# A nanobody against a UspA domain-containing protein

A tyrosine projects from a helix of the target, a UspA domain-containing protein from Actinomycetota, and all three CDR loops of the starting nanobody meet around it. The structures here are computed, and so is every effect, which comes from comparing predicted interfaces rather than from measurement.

Target sequence: MMNRIFVAVDDSSPALAAATFAIRLVLEQPAELHFVTINEPGRDSDIILRYVSSLAADAGVAASVEKCDGDHPFDALLVAAQLWKADLIIMGRSDMRRPGQPYVGSQTEHLLEFTHLPVLVVPDPEKSPQ

Starting nanobody: QVQLVESGGGLAKPGGSLRLSCVATGTEIWRATLGWYRQAPGKDRELVAEITPFRKTNYADSVKGRFTISRDDAKNAVYLQMSDLKSEDTAVYYCNIRKPTLLGLLLLELDYWGQGTRVTVSS

Backbone model:
């Protein structure tokens, strides 16, 4: 049973799509929702977490948040998911790609090789502006 | 009611500078993507610059290196610093806010526009 959903987020379109997908899952089947971002130079981790939390709040969904540090971001995410006792990891597909070529990012590939948890990878929807 | 008020337009000489400002009331901008668009006579409105809530910027090729978009979420404002102005920069400049919200399961972008401020670059 998926009771504890761990979502890795950053400021990329696929990661934001992953957060939205996770919020929708909780609306249909209540679960604990946890947003995690990795501290990196040049990114504001606090605004990323505030953004996804406020989006969840729009839907009436409570979420906890966490900032991860570490020399190896993949390992930090896996450790954080294990310590939080996640049942499911949700993350976005990598945004590092050449135009017109599919690519599953190296971070996603690494995580898939070394976790025993179910992983749901959300693609960038490439939604048209409305 | 949400209102966007642009200011800072006017007449400039080639090579000159102008700073456009846009102040929003009736909504908070911190979660929104903010943009500047322009429309020259007889042309379609085009994106000039945009800045995301995460401070990522995107510029039209024609203005890269000359224009800088910035935001001040505490003042509910977005700015366009225009430098090395050229005659082809002559246009009405519009402030834009795109604000995401979830309504139930539906992700919406609320789209707001200012009334525009005229920039004229002539020798």
């Amino acid at each position: 049973m998926m009771n504890r959903i761990f979502v890795a987020v950053d400021d990329s379109s696929p990661a934001l799509a992953a957060a939205t997908f996770a919020i929708r899952l909780v609306l249909e089947q209540p679960a604990e929702l946890h947003f995690v971002t990795i501290n990196e130079p040049g990114r504001d981790s606090d605004i990323i977490l505030r953004y996804v939390s406020s989006l969840a709040a729009d839907a009436g969904v409570a979420a906890s948040v966490e900032k991860c540090d570490g020399d190896h971001p993949f390992d930090a995410l896996l450790v954080a998911a294990q310590l939080w006792k996640a049942d499911l990891i949700i993350m976005g597909r990598s945004d590092m790609r050449r135009p017109g070529q599919p690519y599953v990012g190296s971070q996603t590939e690494h995580l898939l090789e070394f976790t025993h948890l179910p992983v749901l990878v959300v693609p960038d929807p490439e939604k048209s502006p409305q | 009611q949400v209102q966007l008020v642009e200011s800072g337009g006017g007449l400039a000489k080639p090579g000159g500078s102008l700073r456009l400002s846009c102040v929003a009331t009736g909504t908070e901008i911190w979660r929104a993507t903010l943009g500047w668009y322009r429309q020259a006579p007889g042309k379609d409105r085009e994106l000039v610059a945009e800045i995301t809530p995460f401070r990522k910027t995107n510029y039209a090729d024609s203005v890269k290196g000359r224009f800088t978009i910035s935001r001040d979420d505490a003042k509910n404002a977005v700015y366009l610093q225009m430098s090395d102005l050229k005659s082809e920069d002559t246009a009405v400049y519009y402030c834009n806010i795109r604000k995401p919200t979830l309504l139930g399961l539906l992700l919406l972008e609320l789209d707001y526009w200012g009334q525009g401020t005229r920039v004229t670059v002539s020798s």

Numbering runs sequentially along each chain, with no antibody scheme. The tyrosine is the target's Tyr51, and its helix also carries Ile47, Ile48, Arg50, Ser54, Leu55, Asp58 and Ala59. Another helical stretch supplies Leu16, Thr20, Ile23, Arg24, Leu27 and Glu28, while Asp11 lies in a loop. All mutations are in the nanobody, and each mutant is compared with the current lead, initially the starting sequence.

## 1. R31I

Arg31, in CDR1, lies against the target's Tyr51 and Ser54, hydrogen-bonds to Ser54 and forms a salt bridge with Asp58. Replacing it with isoleucine is predicted to be advantageous, and the mutant becomes the current lead.

Ile31 touches only Tyr51. In CDR3, Thr101 loses its hydrogen bond to the target's Asp58, and Leu102 leaves Ala59. These losses do not explain a gain, though a compact nonpolar group may suit the tyrosine better than a flexible, charged one.

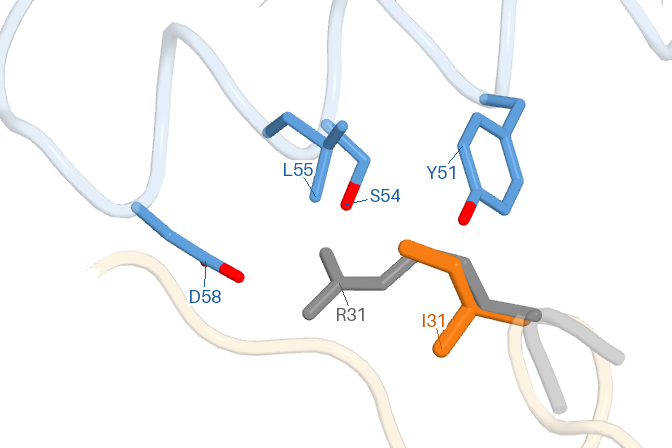
R31I beside the target's Tyr51, Ser54, Leu55 and Asp58, with the old side chain gray, the new one orange and target residues blue. Each close-up shows one of several predicted models, with close polar atoms joined by dashes; the text goes by what most predictions agree on, which may be fewer bonds.

## 2. L102V

In the current lead, Leu102 of CDR3 rests on the target's Thr20 and Ile23. Shortening it to valine is predicted to be tolerated, with no real gain, so the lead stands.

Val102 touches the target's Ala59 instead, and the nanobody's Leu105 picks up Glu28. One nonpolar contact appears to substitute for another.

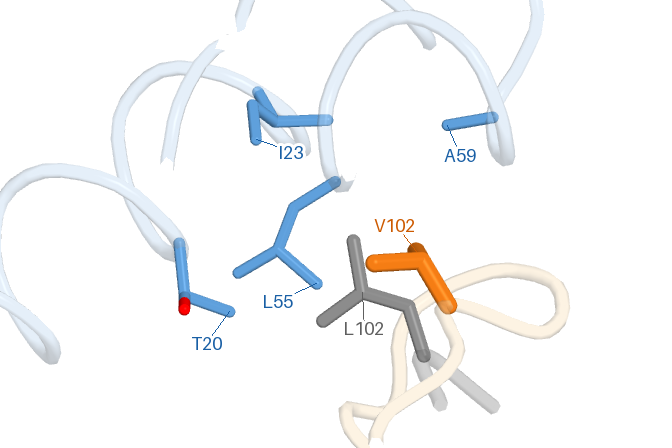
L102V with the target's Thr20, Ile23, Leu55 and Ala59.

## 3. F54G

Phe54 of CDR2 sits among the target's Asp11, Leu16, Ile47, Ile48 and Tyr51, and glycine removes its side chain entirely. This is predicted to be severely damaging.

The mutant has no reliable placement on the target. The ring probably anchors the loop in a largely hydrophobic pocket that glycine would leave empty.

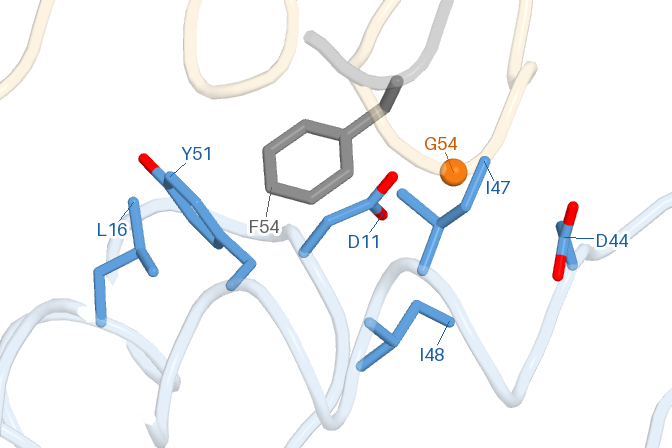
F54G among the target's Asp11, Leu16, Asp44, Ile47, Ile48 and Tyr51.

## 4. L105Q

Leu105, in CDR3, leans against the target's Arg24. A polar glutamine in its place is predicted to be tolerated, and the lead is unchanged.

Gln105 makes no persistent contact with the target, which suggests that the leucine's contact with Arg24 is worth little.

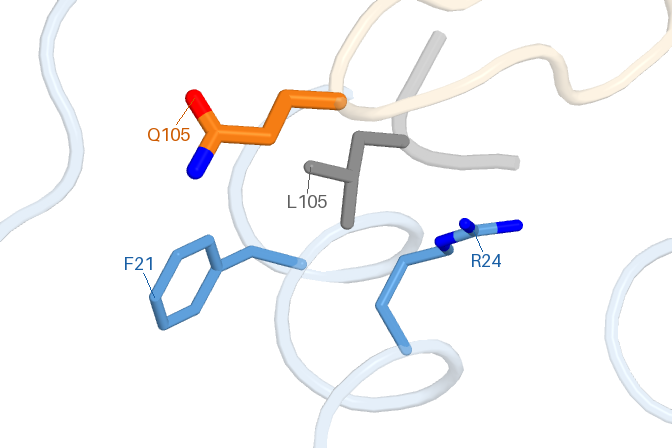
L105Q near the target's Phe21 and Arg24.

## 5. L102D

Here aspartate replaces the nanobody's Leu102, the residue lying on the target's Thr20 and Ile23. The change is predicted to be damaging, and Leu102 is kept.

Asp102 finds no stable partner, and the nanobody's Pro100 loses touch with the target's Tyr51. Unlike valine, a carboxylate would pay to shed its water against this mostly nonpolar patch, which likely accounts for the difference.

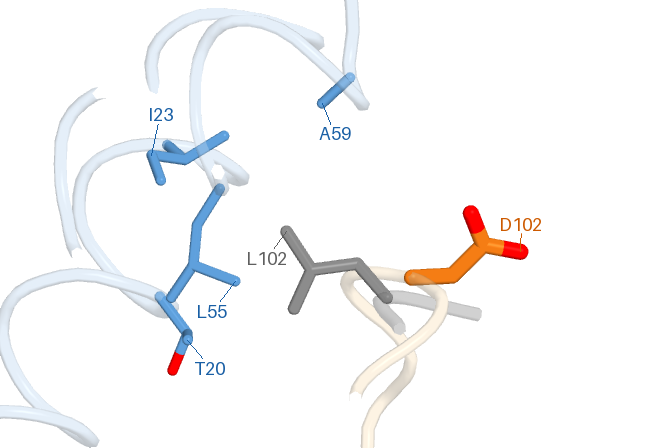
L102D with the target's Thr20, Ile23, Leu55 and Ala59.

## 6. P100Y

Pro100 of CDR3 contacts the target's Tyr51 and Leu55. Tyrosine, though much larger, is predicted to be tolerated here, without displacing the lead.

Tyr100 only grazes Tyr51, Leu55 and Asp58. Meanwhile the nanobody's Thr101 regains its hydrogen bond to Asp58 and Leu102 returns to Ala59, perhaps offsetting the looser fit.

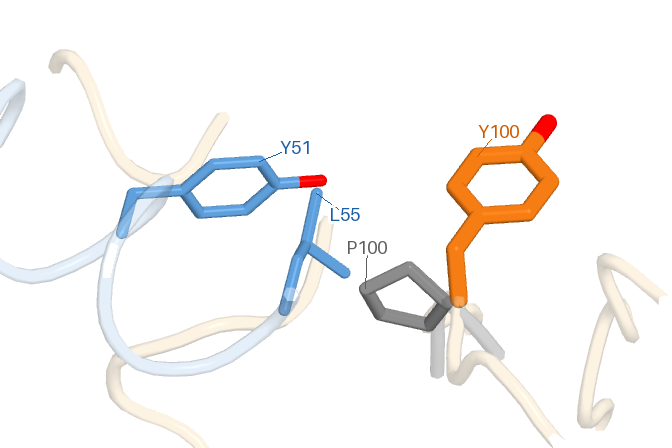
P100Y beside the target's Tyr51 and Leu55.

## 7. P53L

Pro53, in CDR2, sits against the target's Tyr51. Exchanging it for leucine is predicted to be damaging, so the proline stays.

Leu53 reaches the target's Ile47 as well as Tyr51, but the neighboring Phe54 of the nanobody loses its own contact with Tyr51. The added bulk, or the loss of proline's backbone constraint, may unseat that ring.

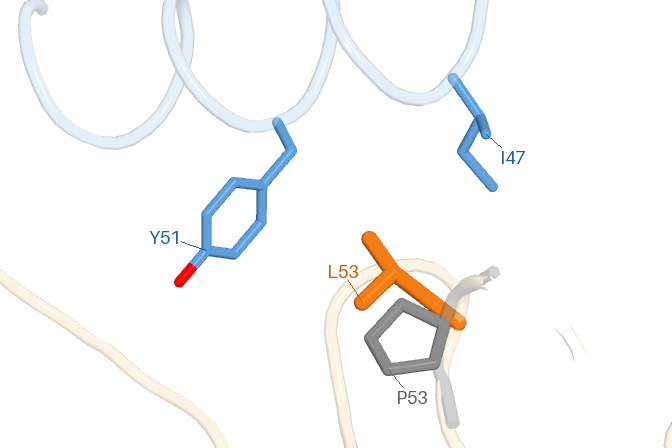
P53L next to the target's Ile47 and Tyr51.

## 8. L105D

Aspartate puts a negative charge where the nanobody's Leu105 meets the target's Arg24. The mutation is predicted to be tolerated but no improvement, and it is not carried forward.

Asp105 still lies against Arg24, yet no salt bridge appears. Merely placing opposite charges side by side seems to buy nothing here.

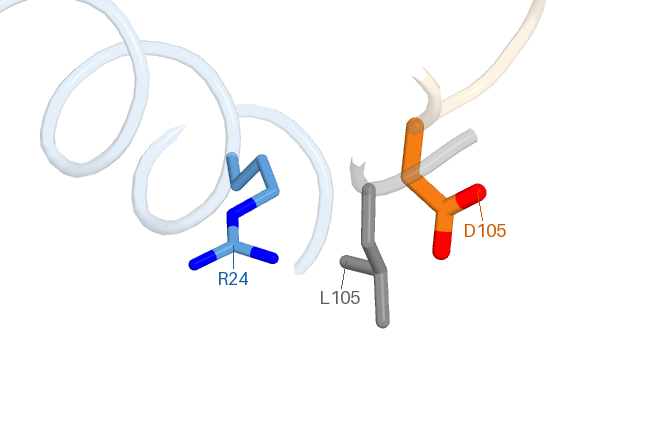
L105D at the target's Arg24, with the old binder superposed on the new pose.

## 9. L105N

The same Leu105, alongside the target's Arg24, now becomes asparagine. This is predicted to be neutral, leaving the lead in place.

Asn105 just brushes Arg24. Such indifference would fit a position at the rim of the interface, where a polar side chain can stay in water.

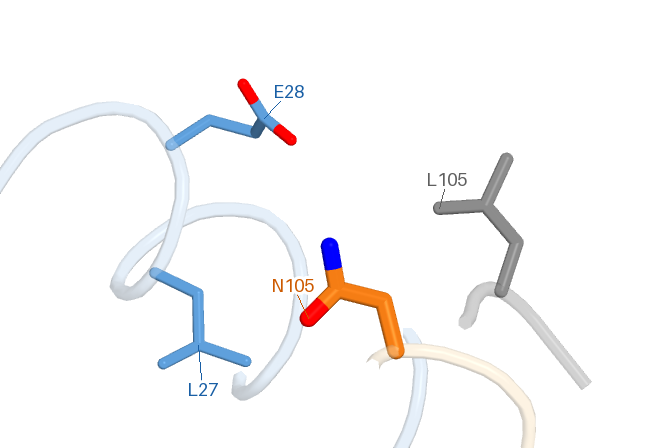
L105N near the target's Leu27 and Glu28, with the old binder superposed on the new pose.

## 10. F54L

Leucine offers a smaller, aliphatic substitute for the nanobody's Phe54, which contacts the target's Asp11, Leu16, Ile47, Ile48 and Tyr51. The effect is predicted to be highly damaging.

As with glycine, no trustworthy pose emerges. Hydrophobicity alone appears insufficient, and the pocket probably needs the size and flat shape of the ring.

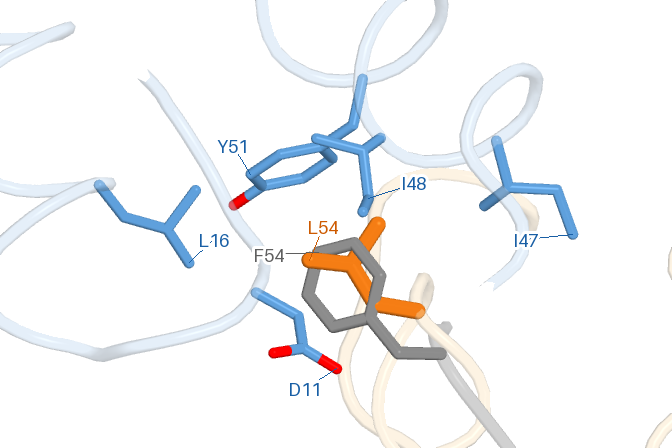
F54L among the target's Asp11, Leu16, Ile47, Ile48 and Tyr51.

## 11. L105I

Isoleucine moves the branch point of the nanobody's Leu105, the neighbor of the target's Arg24. It is predicted to be tolerated, and the lead remains as it is.

Ile105 keeps the Arg24 contact. Elsewhere the target's Ile47 trades the nanobody's Phe54 for Trp30, and Leu102 reaches Ala59. These look like minor readjustments with no net value.

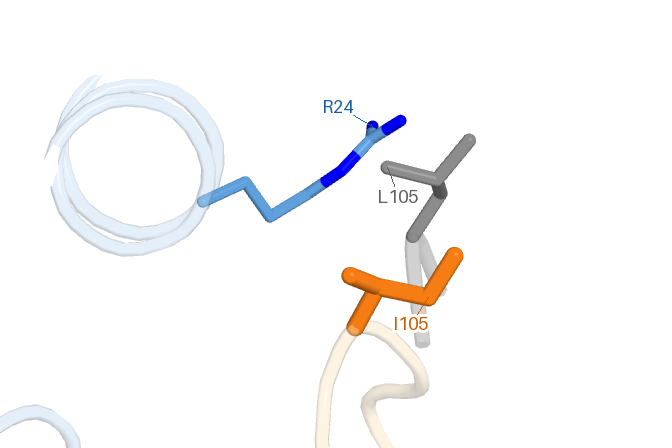
L105I against the target's Arg24.

## 12. K99R

Lys99 of CDR3 has no consistent contact with the target. Arginine at this position is predicted to be tolerated, with too little difference to change the lead.

Arg99 does form a salt bridge with the target's Asp58. An exposed ion pair may barely repay the cost of desolvation, which would also fit R31I giving up a bridge to the same aspartate.

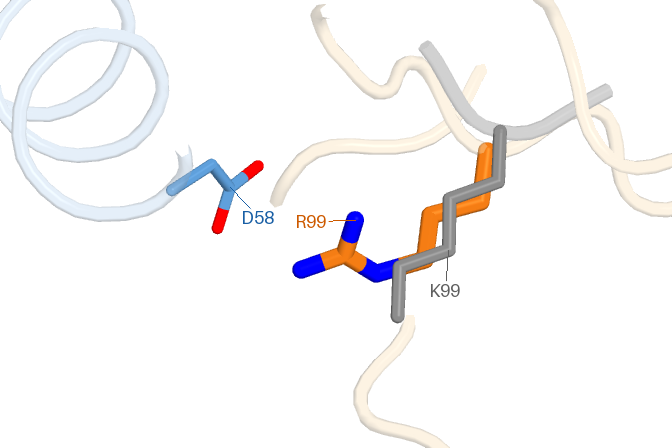
K99R with the target's Asp58.

## 13. W30F

Trp30, in CDR1, covers the target's Arg50, Tyr51 and Ser54. Trimming it to phenylalanine is predicted to be neutral, and the lead keeps its tryptophan.

Phe30 retains Arg50 and Tyr51 and exchanges Ser54 for Ile47, while the nanobody's Pro100 and Leu105 slip off Tyr51 and Arg24, respectively. Either aromatic ring seems able to cover this part of the helix.

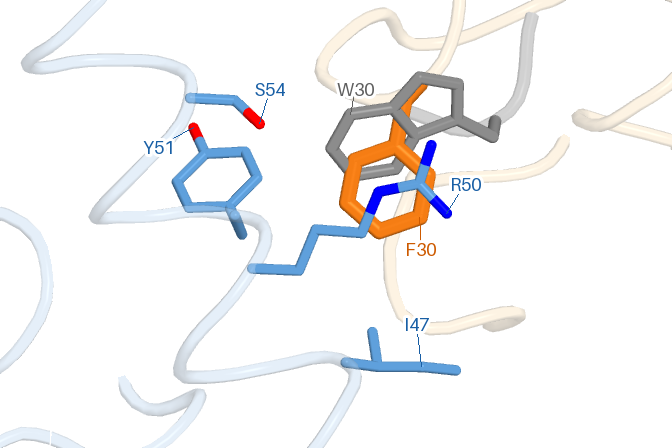
W30F over the target's Ile47, Arg50, Tyr51 and Ser54.

## 14. I31Q

The nanobody's Ile31, which touches the target's Tyr51, is changed to glutamine. This mutation is predicted to be severely damaging, so isoleucine is retained.

The mutant cannot be docked with any confidence. Polarity is not the whole explanation, since the original arginine supports a pose. Glutamine may fall between two workable options, lacking both isoleucine's nonpolar surface and arginine's reach and charge.

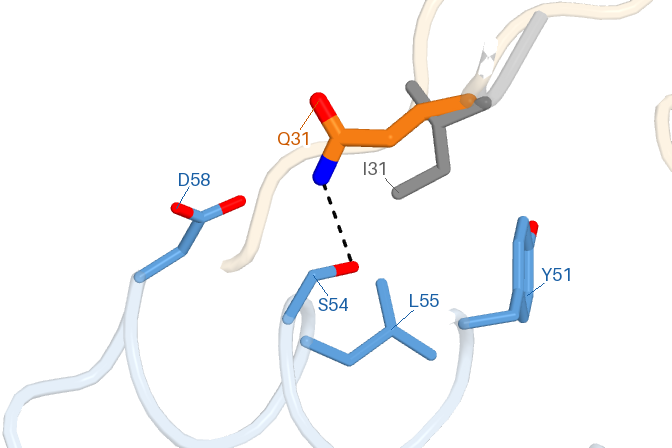
I31Q beside the target's Tyr51, Ser54, Leu55 and Asp58.

## 15. P100L

Leucine replaces the nanobody's Pro100 where it meets the target's Tyr51 and Leu55. Like tyrosine, it is predicted to be tolerated without advancing the lead.

Leu100 makes only glancing contact with Leu16, Tyr51, Leu55 and Asp58, and the nanobody's Thr101 again hydrogen-bonds to Asp58. This proline's constraint appears dispensable, but neither larger residue finds a snug fit.

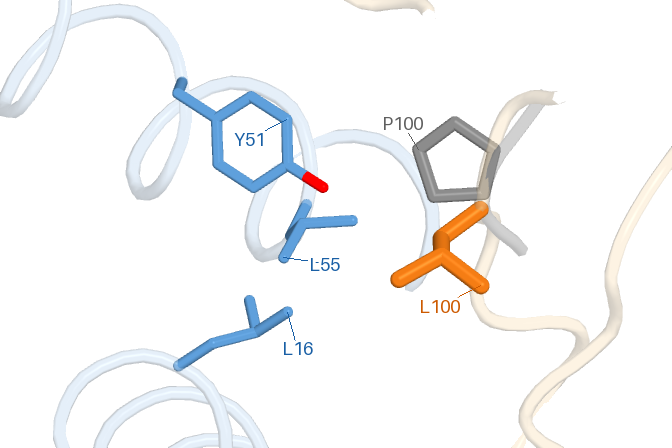
P100L with the target's Leu16, Tyr51 and Leu55.

## 16. F54Y

Tyrosine adds a hydroxyl to the nanobody's Phe54, in its pocket formed by the target's Asp11, Leu16, Ile47, Ile48 and Tyr51. That addition is predicted to be strongly damaging, and the lead is unchanged.

The binding mode once more becomes uncertain, so the cause cannot be seen directly. The hydroxyl may lack room or a hydrogen-bond partner. Together with glycine and leucine, this suggests a pocket closely matched to phenylalanine.

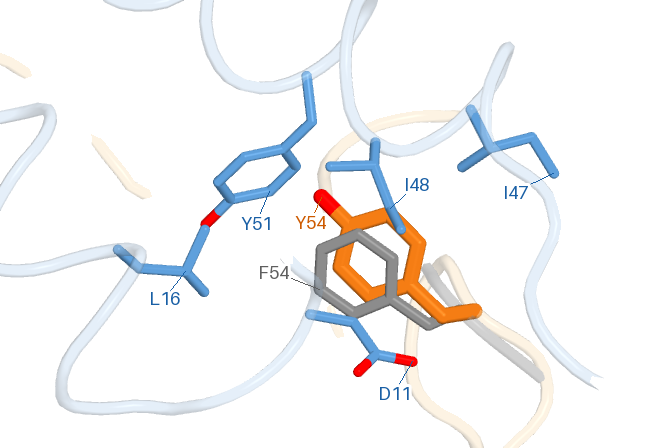
F54Y among the target's Asp11, Leu16, Ile47, Ile48 and Tyr51, with the mutant superposed on the earlier design's pose.

## 17. L102F

Phenylalanine enlarges the nanobody's Leu102, which rests on the target's Thr20 and Ile23. It is predicted to be advantageous, and this mutant takes over as the current lead.

Phe102 keeps both contacts, extends to Leu55 and Ala59, and makes a backbone hydrogen bond to Asp58. The nanobody's Lys56 also settles against Asp11 and Leu105 against Glu28, while Phe54 loses Ile47. The ring probably helps by spanning both helical stretches, which neither valine nor the lead's leucine does.

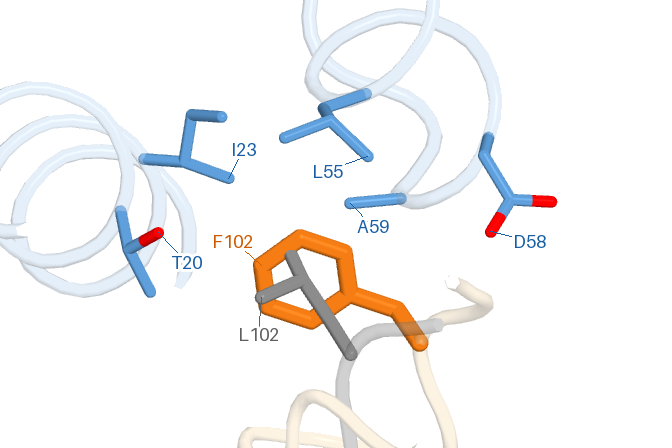
L102F with the target's Thr20, Ile23, Leu55, Asp58 and Ala59.

## What this target wants from a binder

The best design overall is R31I/L102F. Its predicted interface is far better than the starting one, although confidence in that structure is only moderate.

Final nanobody: QVQLVESGGGLAKPGGSLRLSCVATGTEIWIATLGWYRQAPGKDRELVAEITPFRKTNYADSVKGRFTISRDDAKNAVYLQMSDLKSEDTAVYYCNIRKPTFLGLLLLELDYWGQGTRVTVSS

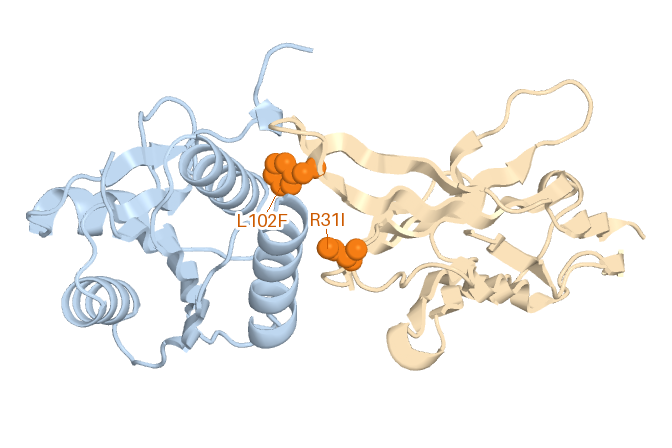
The whole final complex, with the target pale blue, the nanobody pale orange and the side chains changed from the start as orange spheres.

The predictions favor nonpolar packing around the target's Tyr51, which the nanobody surrounds with Trp30, Ile31, Pro53, Phe54 and Pro100. Position 54 is the most exacting of those tested, calling for phenylalanine against the target's Leu16, Ile48 and Tyr51, with proline preferred beside it at 53. Isoleucine is the best residue tried at 31, and either tryptophan or phenylalanine serves at 30. At 102 the predictions favor a large hydrophobic ring that links the target's Thr20 and Ile23 to Leu55 and Ala59.

Nanobody positions 100 and 105 accept varied side chains without predicted gain, and a salt bridge from 99 to the target's Asp58 adds nothing evident. The nanobody's Lys56 pairs with the target's Asp11 and Leu107 touches Thr20, but neither is mutated, so their worth is unknown. The predictions argue against glycine, leucine or tyrosine at 54, glutamine at 31, leucine at 53 and a negative charge at 102.